The target was a DNA-binding MarR family transcriptional regulator from Weissella soli.

Target sequence: MENQNRELAEHVFQLTFEMMSILTKVAAEHDFSLTQLRLLGILRDRSPKMGEVANYLGLDKSSITGIITRSEKRGLVVRTPAPDDKRALIVSLTEKGQALDNEIMSQLLAIEAKYEVHLTVTEREQLHLLLHKFMNGNVDQNDLGRG

Starting minibinder sequence: SKDEKEFEKLAKEAKELSKKVKNKEDREKLIELLKKELDILKKELGDSKEVRQLQFYLEQAIKNPDDFLEFSSFFIFWGSDIFETFIKSRR

Predicted starting complex, target first:
């Protein structure tokens, strides 16, 4: 039991490293930090308030402001006053930002597909369900992201 | 062991400092702590895959200030987990 849990943890570490290495390389190809890449992903389907973006990224407000300002200068995002609290700003992708996110997403999906080539359709479905259960069943179990 | 106690002291200090990083001086201080942690892990585990992964995280934290908090947080969390798993558990 403990040895099986330890092997799973080792695989999770290795997968985390592989994914972070891939994301960092793709980000660098577009002259991004990893954090700027993650910002685009957060904004893909929402326009959160600045504080929510900071929380999603695990960064303080001053760090987020700098990252968003740099992304605005590249024409990728915009800040506008929130409709429900004019002292708060919401962050949204521009058309250019969405197009770039789509391009990056295509690159990442092509890379991810290489990892699934060894799985049958049924195994992919099972993996999807298991990963969903793993990530959503008890987020506090490993104390990740709580710091 | 002396290395185990030193690692635990460094890890506690790094975790506390990471909560209050505000400027370049704070970042440089945290980087020095993480380098010392990595040196201990290299001594205990050699040029293992786990050590190479932590080295990568530290390098990324140094490379771009935008990524500092994220990669330093990855290092702190996984470094402590690697230490617990492979050194304190008699790996």
């Amino acid at each position: 039991m403990e040895n099986q849990n330890r092997e799973l943890a080792e695989h999770v570490f290795q997968l985390t490293f592989e994914m972070m290495s891939i994301l960092t390389k793709v980000a660098a190809e577009h002259d991004f930090s990893l954090t700027q890449l993650r910002l685009l992903g957060i904004l893909r389907d929402r326009s959160p308030k600045m504080g929510e973006v900071a929380n999603y990224l695990g960064l303080d407000k001053s760090s987020i402001t700098g990252i968003i300002t740099r992304s605005e200068k590249r024409g990728l995002v915009v800040r506008t006053p929130a409709p429900d609290d004019k002292r708060a700003l919401i962050v949204s992708l521009t058309e250019k930002g969405q197009a770039l996110d789509n391009e990056i997403m295509s690159q990442l999906l092509a890379i991810e597909a290489k990892y699934e080539v060894h799985l049958t359709v049924t195994e992919r479905e099972q993996l999807h369900l298991l990963l969903h259960k793993f990530m959503n069943g008890n987020v506090d179990q490993n104390d990740l992201g709580r710091g | 062991s002396k290395d185990e106690k030193e690692f635990e002291k460094l890890a506690k200090e790094a975790k506390e400092l990471s909560k209050k990083v505000k400027n370049k001086e704070d970042r440089e201080k945290l980087i020095e702590l993480l380098k010392k942690e990595l040196d201990i892990l290299k001594k205990e585990l050699g040029d293992s895959k786990e050590v190479r992964q932590l080295q990568f995280y530290l390098e990324q934290a140094i490379k771009n200030p935008d990524d500092f908090l994220e990669f330093s947080s990855f290092f702190i969390f996984w470094g402590s987990d690697i230490f617990e798993t492979f050194i304190k558990s008699r790996r």

All structures and changes in binding described here were predicted by computation, and none was measured.

The first mutant of the binder was F71A+R91K. Phe71, on helix 4, had rested against target Met20 and Leu34, whereas the terminal Arg91 had no stable contact. The pair was predicted to be strongly deleterious, and no reliable binding pose emerged. Loss of the ring's hydrophobic packing was the likelier cause, although the substitutions were not separated.

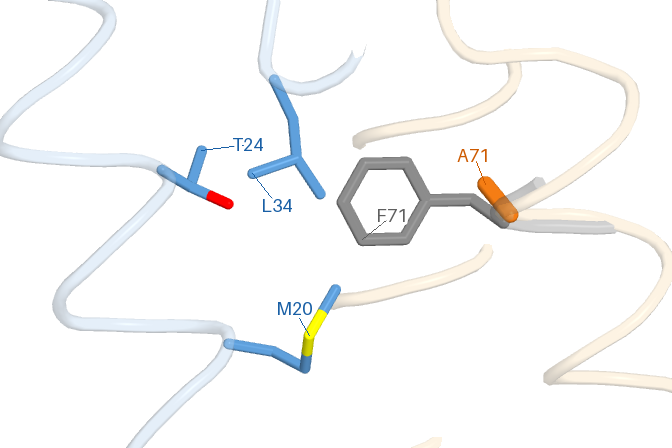
F71A overlaid on the starting pose, with the old side chain in gray, the new one in orange, and target Met20, Thr24 and Leu34 in blue. In every panel, a dashed line is a polar contact in that particular model; the text goes by what most predictions agree on, which may be fewer bonds.

F56L+R91K combined the same terminal substitution with one on helix 3, where Phe56 lay across target Phe17, Ser21 and Thr24. Binding was predicted to weaken greatly. The mutant could not be placed with confidence, perhaps because leucine covered too little of this patch.

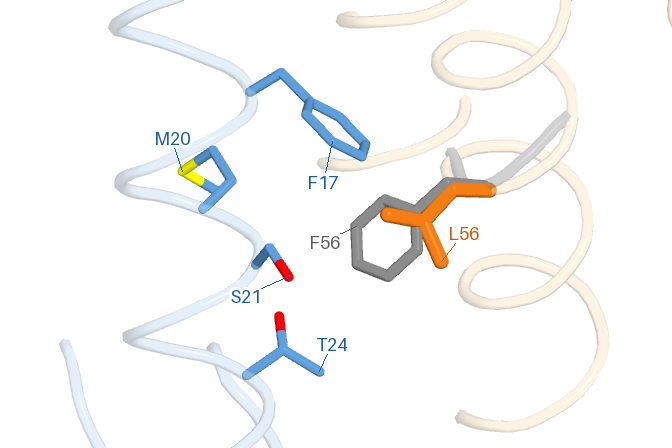
F56L overlaid on the starting pose, beside target Phe17, Met20, Ser21 and Thr24.

F56W exchanged that same phenyl ring for an indole. This was predicted to be beneficial, and the mutant became the current lead. Trp56 kept the earlier contacts and also reached target Met20, while binder Phe74 gained contact with target Thr16. The broader ring probably covered the face of the target helix more completely.

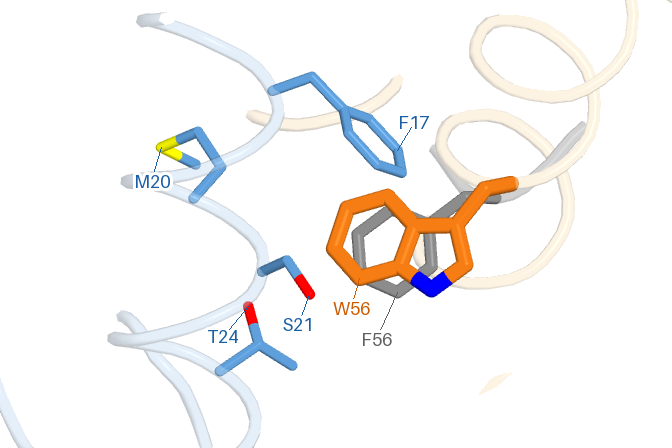
F56W with target Phe17, Met20, Ser21 and Thr24.

On this background, F74Y added a hydroxyl to the helix 4 ring that touched target Thr16 and Met20. The substitution was predicted to weaken binding severely and gave no dependable pose. A polar group may have been costly to bury beside methionine without a hydrogen-bond partner, or may simply have lacked room.

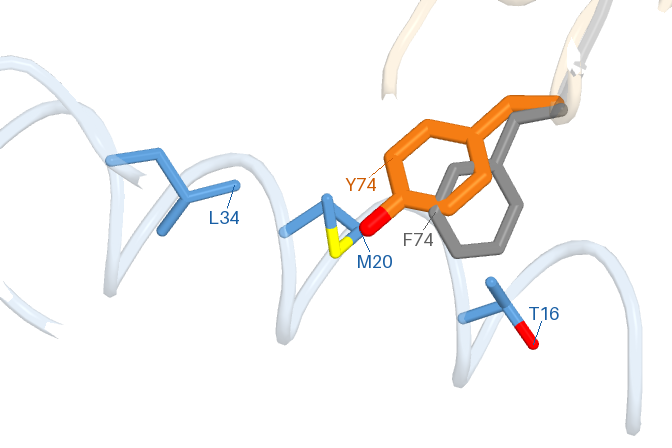
F74Y superimposed on the earlier pose, near target Thr16, Met20 and Leu34.

W56Y placed a phenol where the indole had spanned target Phe17, Met20, Ser21 and Thr24. The predicted effect was strongly deleterious, with the binding mode left uncertain. Since phenylalanine had been tolerated, smaller size alone seemed an insufficient explanation, and the hydroxyl was probably a poor fit.

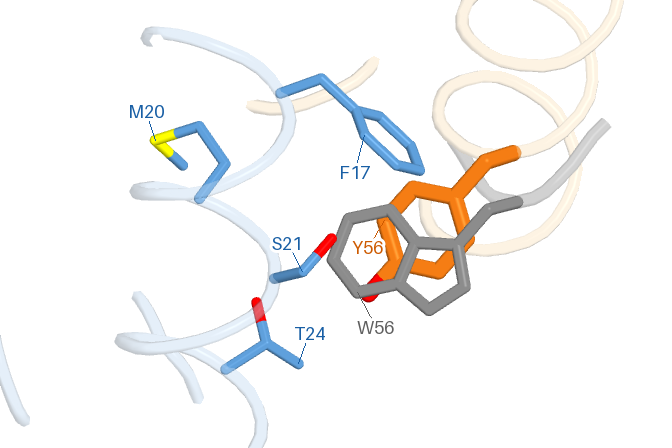
W56Y beside target Phe17, Met20, Ser21 and Thr24.

D66A removed a carboxylate from helix 4. Asp66 had hydrogen-bonded to target Ser33, touched Ile67 and formed a salt bridge with Arg70, while its backbone bonded to target Thr35. Binding was predicted to be much weaker, and no credible complex was obtained. Alanine could in principle keep the backbone bond, so the lost side-chain interactions were the probable cause.

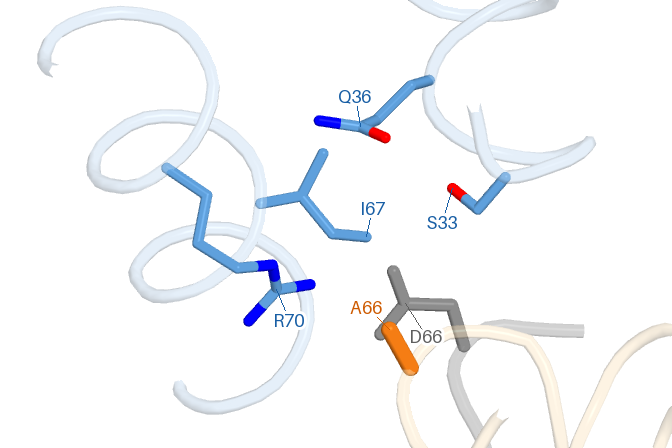
D66A with target Ser33, Gln36, Ile67 and Arg70.

In W56I, a branched aliphatic side chain replaced the indole lying along the target helix from Phe17 to Thr24. It was predicted to be highly deleterious and yielded no trustworthy pose. Isoleucine presumably lacked the reach and flat surface needed to span those helical turns.

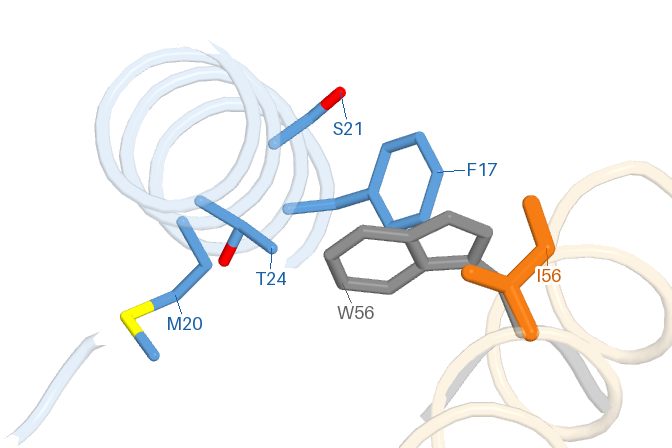
W56I laid onto the earlier pose, with target Phe17, Met20, Ser21 and Thr24.

D66R+D67L altered two adjacent aspartates. Asp66 had paired with target Arg70, while Asp67 had nestled against target Ser33 and Leu34, hydrogen-bonding to the backbone of Leu34 and Thr35 and to the Thr35 side chain. Together the substitutions were predicted to weaken binding greatly, leaving the pose unresolved. Arginine may have been repelled by target Arg70, and a leucine side chain cannot accept hydrogen bonds, so either could have been responsible.

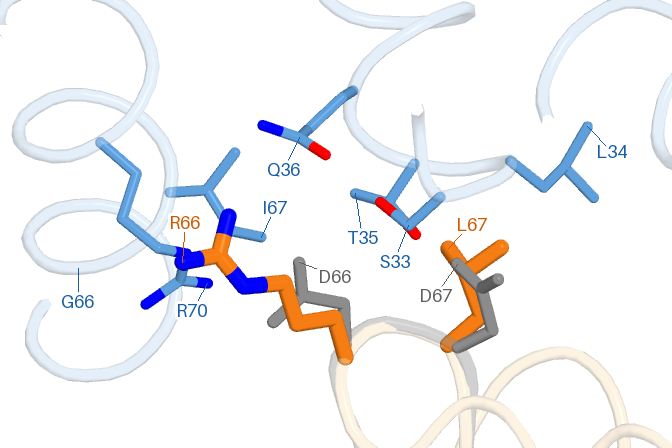
D66R+D67L overlaid on the earlier pose, among target Ser33, Leu34, Thr35, Ile67 and Arg70.

K49N+W78A changed Lys49 on helix 3, which touched target Gln14, and Trp78 on helix 4, which covered target Val12, Phe13 and Thr16. This mutant was predicted to be deleterious, though less so than the preceding one. Neither new residue kept a stable contact. Uncovering the largely hydrophobic patch plausibly mattered more, but the two effects were not distinguished.

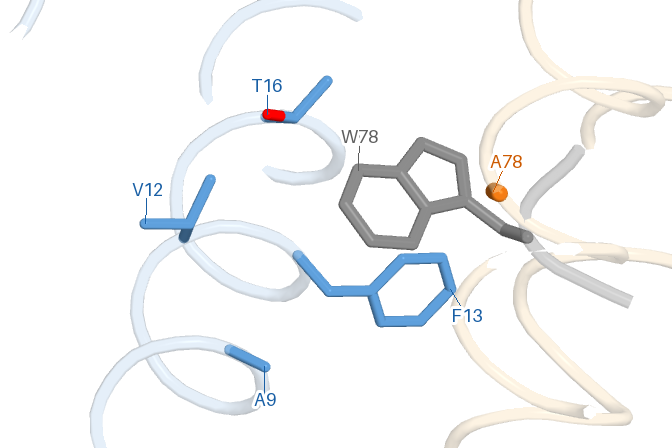
W78A with target Ala9, Val12, Phe13 and Thr16.

D67N converted the carboxylate that bonded to target Leu34 and Thr35 into an amide of similar size. A large weakening of binding was predicted, with no reliable placement of the binder. These target residues begin a helix, where exposed backbone NH groups favor a negatively charged acceptor, and neutral asparagine probably served that role poorly.

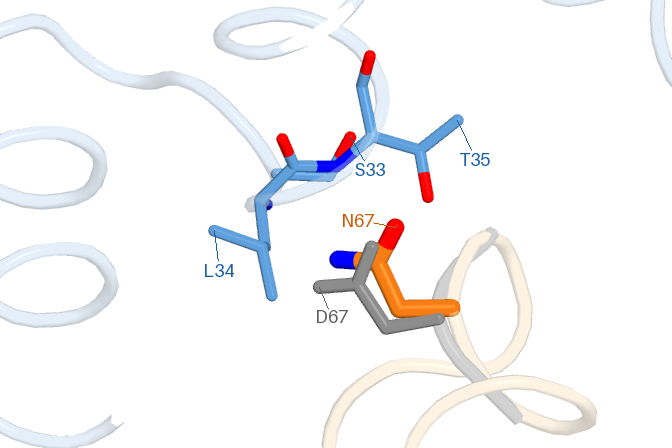
D67N superimposed on the earlier pose, beside target Ser33, Leu34 and Thr35.

D66Q put a longer, neutral side chain in place of the aspartate that engaged target Ser33, Ile67 and Arg70. It was predicted to be strongly deleterious, and its contacts could not be assigned. Taken with D66A, this suggested that the site needed aspartate's charge, its short reach, or both.

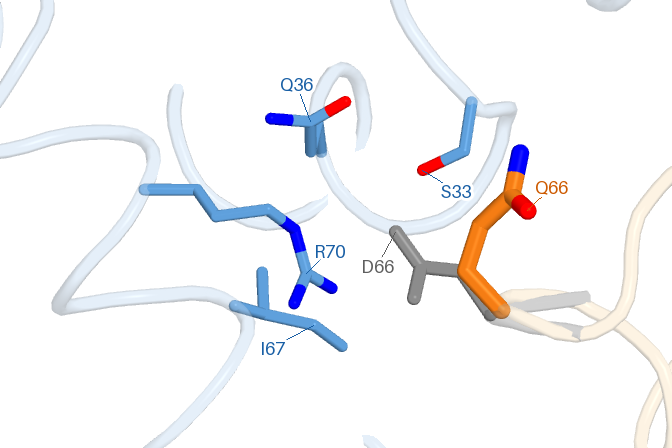
D66Q near target Ser33, Gln36, Ile67 and Arg70.

D67H introduced an imidazole where aspartate had capped the target helix at Leu34 and Thr35. Binding was predicted to weaken sharply, and no convincing pose was found. Although histidine can form hydrogen bonds, its bulk and lack of negative charge probably kept it from reproducing the cap.

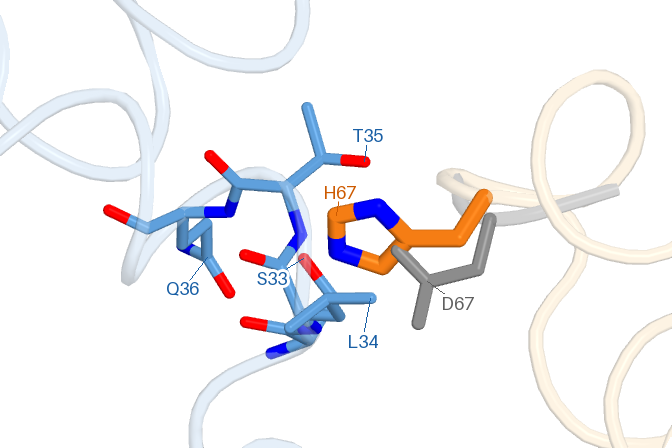
D67H laid onto the earlier pose, with target Ser33, Leu34, Thr35 and Gln36.

W56V set a small hydrophobic residue at the position contacting target Phe17, Met20, Ser21 and Thr24. The mutant was predicted to be severely deleterious and had no well-defined binding mode. Like isoleucine, valine probably left much of the patch uncovered.

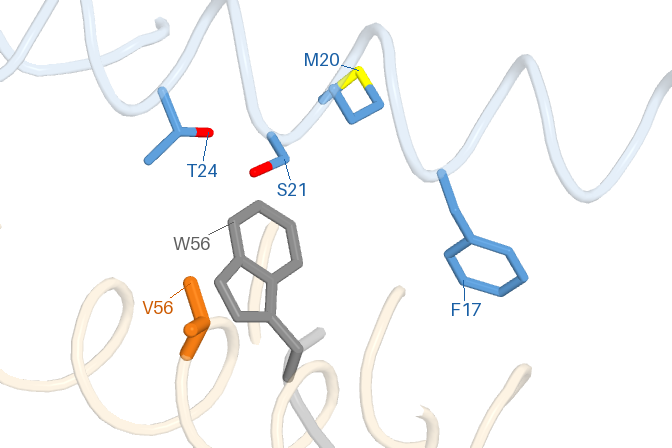
W56V with target Phe17, Met20, Ser21 and Thr24.

F86K lay toward the end of helix 4, where Phe86 had leaned against target Arg6 and Glu10. It was predicted to strengthen binding, making F56W+F86K the current lead. Lys86 formed a salt bridge with target Glu10, and likely suited this charged surface better than a phenyl ring did. Elsewhere, binder Phe77 and Asp81 met target Phe13, while binder Gln53 lost contact with Phe13 and binder Tyr57 with target Met20.

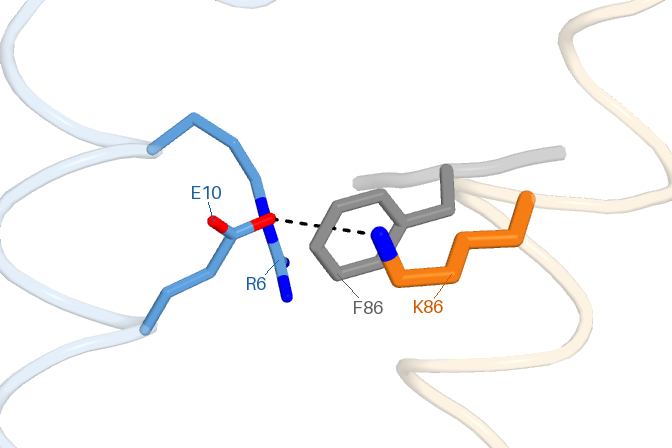
F86K with target Arg6 and Glu10.

W56L substituted leucine for the current lead's indole, which still covered target Phe17, Met20, Ser21 and Thr24. It was predicted to weaken binding greatly, and the complex could not be modelled with confidence. With no accompanying substitution this time, the result implied that hydrophobicity without a broad ring was insufficient here.

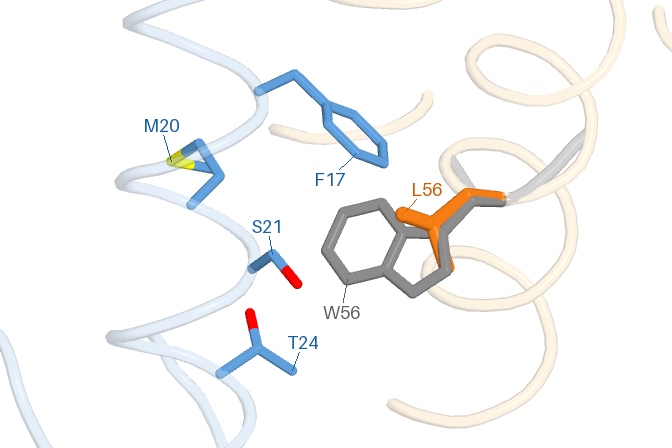
W56L overlaid on the earlier pose, near target Phe17, Met20, Ser21 and Thr24.

F74L+F77A replaced two rings on helix 4: Phe74, against target Thr16 and Met20, and Phe77, against target Phe13. The combination was predicted to be beneficial, and both substitutions joined the current lead. Leu74 retained contact with Met20, whereas Ala77 only grazed Phe13. Binder Tyr57 gained a hydrogen bond to the backbone of target Phe17, but the Lys86 salt bridge disappeared and binder Glu50 approached the like-charged target Glu10. These mixed changes did not clearly explain the gain, though smaller side chains may have let the helices settle differently.

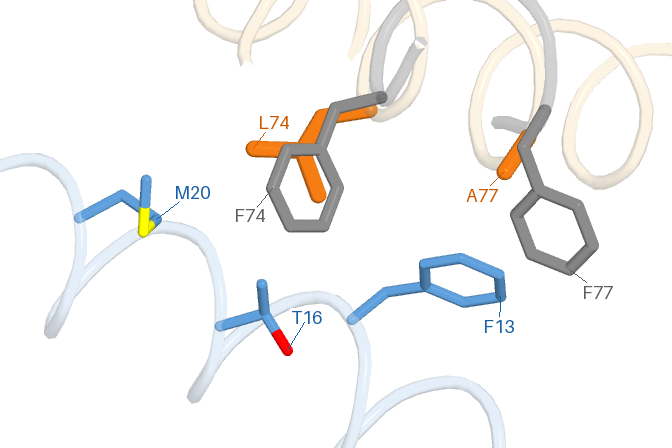
F74L+F77A with target Phe13, Thr16 and Met20.

W56Y+L74Y introduced tyrosine for both Trp56, then touching target Phe17, Ser21 and Thr24, and Leu74, touching target Met20. The prediction was strongly deleterious. Tyr56 kept Phe17 and Ser21 but lost Thr24, and Tyr74 contacted Met20 while binder Glu70 and Phe71 no longer did. A restored Lys86 salt bridge and new packing of Glu70 against target Arg38 did not compensate. Each tyrosine had been unfavorable alone in an earlier lead, so both probably contributed.

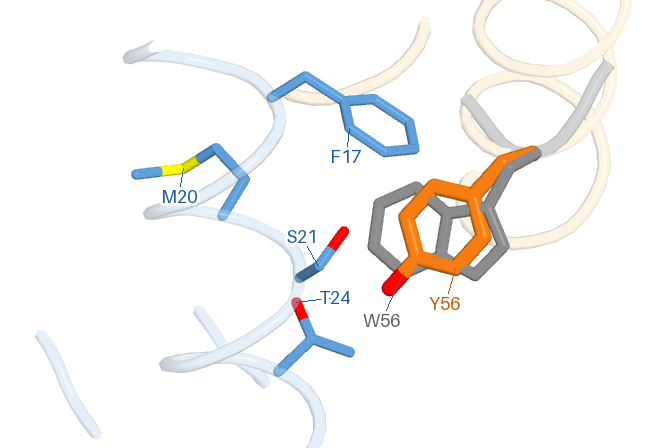
The W56Y substitution of W56Y+L74Y, with target Phe17, Met20, Ser21 and Thr24.

Q60N+D67S shortened Gln60 on helix 3, which only brushed target Thr24, and Asp67, which bonded to target Leu34 and Thr35. Binding was predicted to weaken greatly, with no dependable pose. Loss of the carboxylate cap was the likelier reason, in keeping with the other substitutions at position 67, although Q60N was not examined alone.

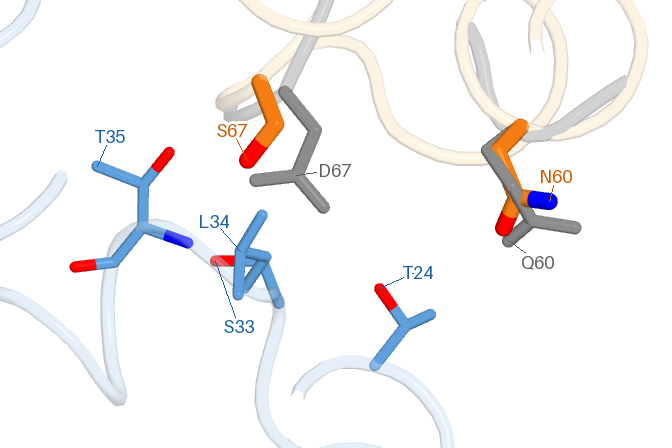
Q60N+D67S superimposed on the earlier pose, with target Thr24, Ser33, Leu34 and Thr35.

The best design overall was F56W+F74L+F77A+F86K, which had a confidently modelled interface and was predicted to bind far better than the starting minibinder.

Final sequence: SKDEKEFEKLAKEAKELSKKVKNKEDREKLIELLKKELDILKKELGDSKEVRQLQWYLEQAIKNPDDFLEFSSLFIAWGSDIFETKIKSRR

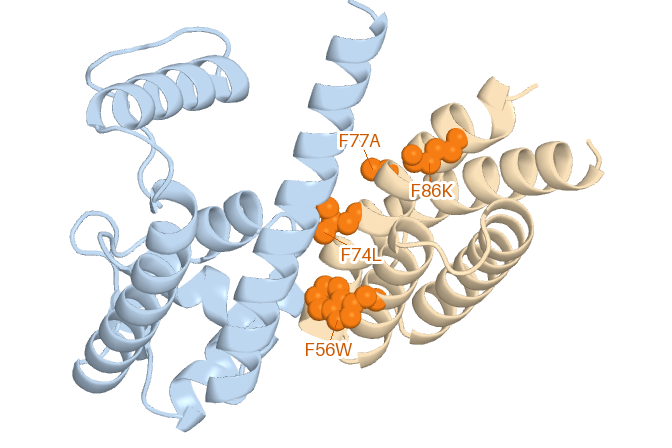
The whole final complex, with the target in pale blue, the binder in pale orange and the side chains that differ from the start as orange spheres.

Taken together, the predictions favored a binder that joined a precise polar anchor to broad hydrophobic packing. The anchor comprised binder Asp66, facing target Ser33 and Arg70, and binder Asp67, capping the target helix at Leu34 and Thr35. Along the target surface from Phe13 to Thr24, tryptophan was preferred at binder position 56, with phenylalanine second. Paired substitutions also supported, less directly, keeping binder Phe71 against target Met20 and Leu34 and binder Trp78 against target Phe13.

Binder position 74 was best left nonpolar, with leucine favored in combination with Ala77. Lysine was preferred to phenylalanine at position 86 near target Glu10, although its salt bridge did not persist in every model. The changes to avoid, according to the predictions, were tyrosine at 56 or 74, aliphatic residues at 56, and replacement of either anchoring aspartate, even by a similar amide.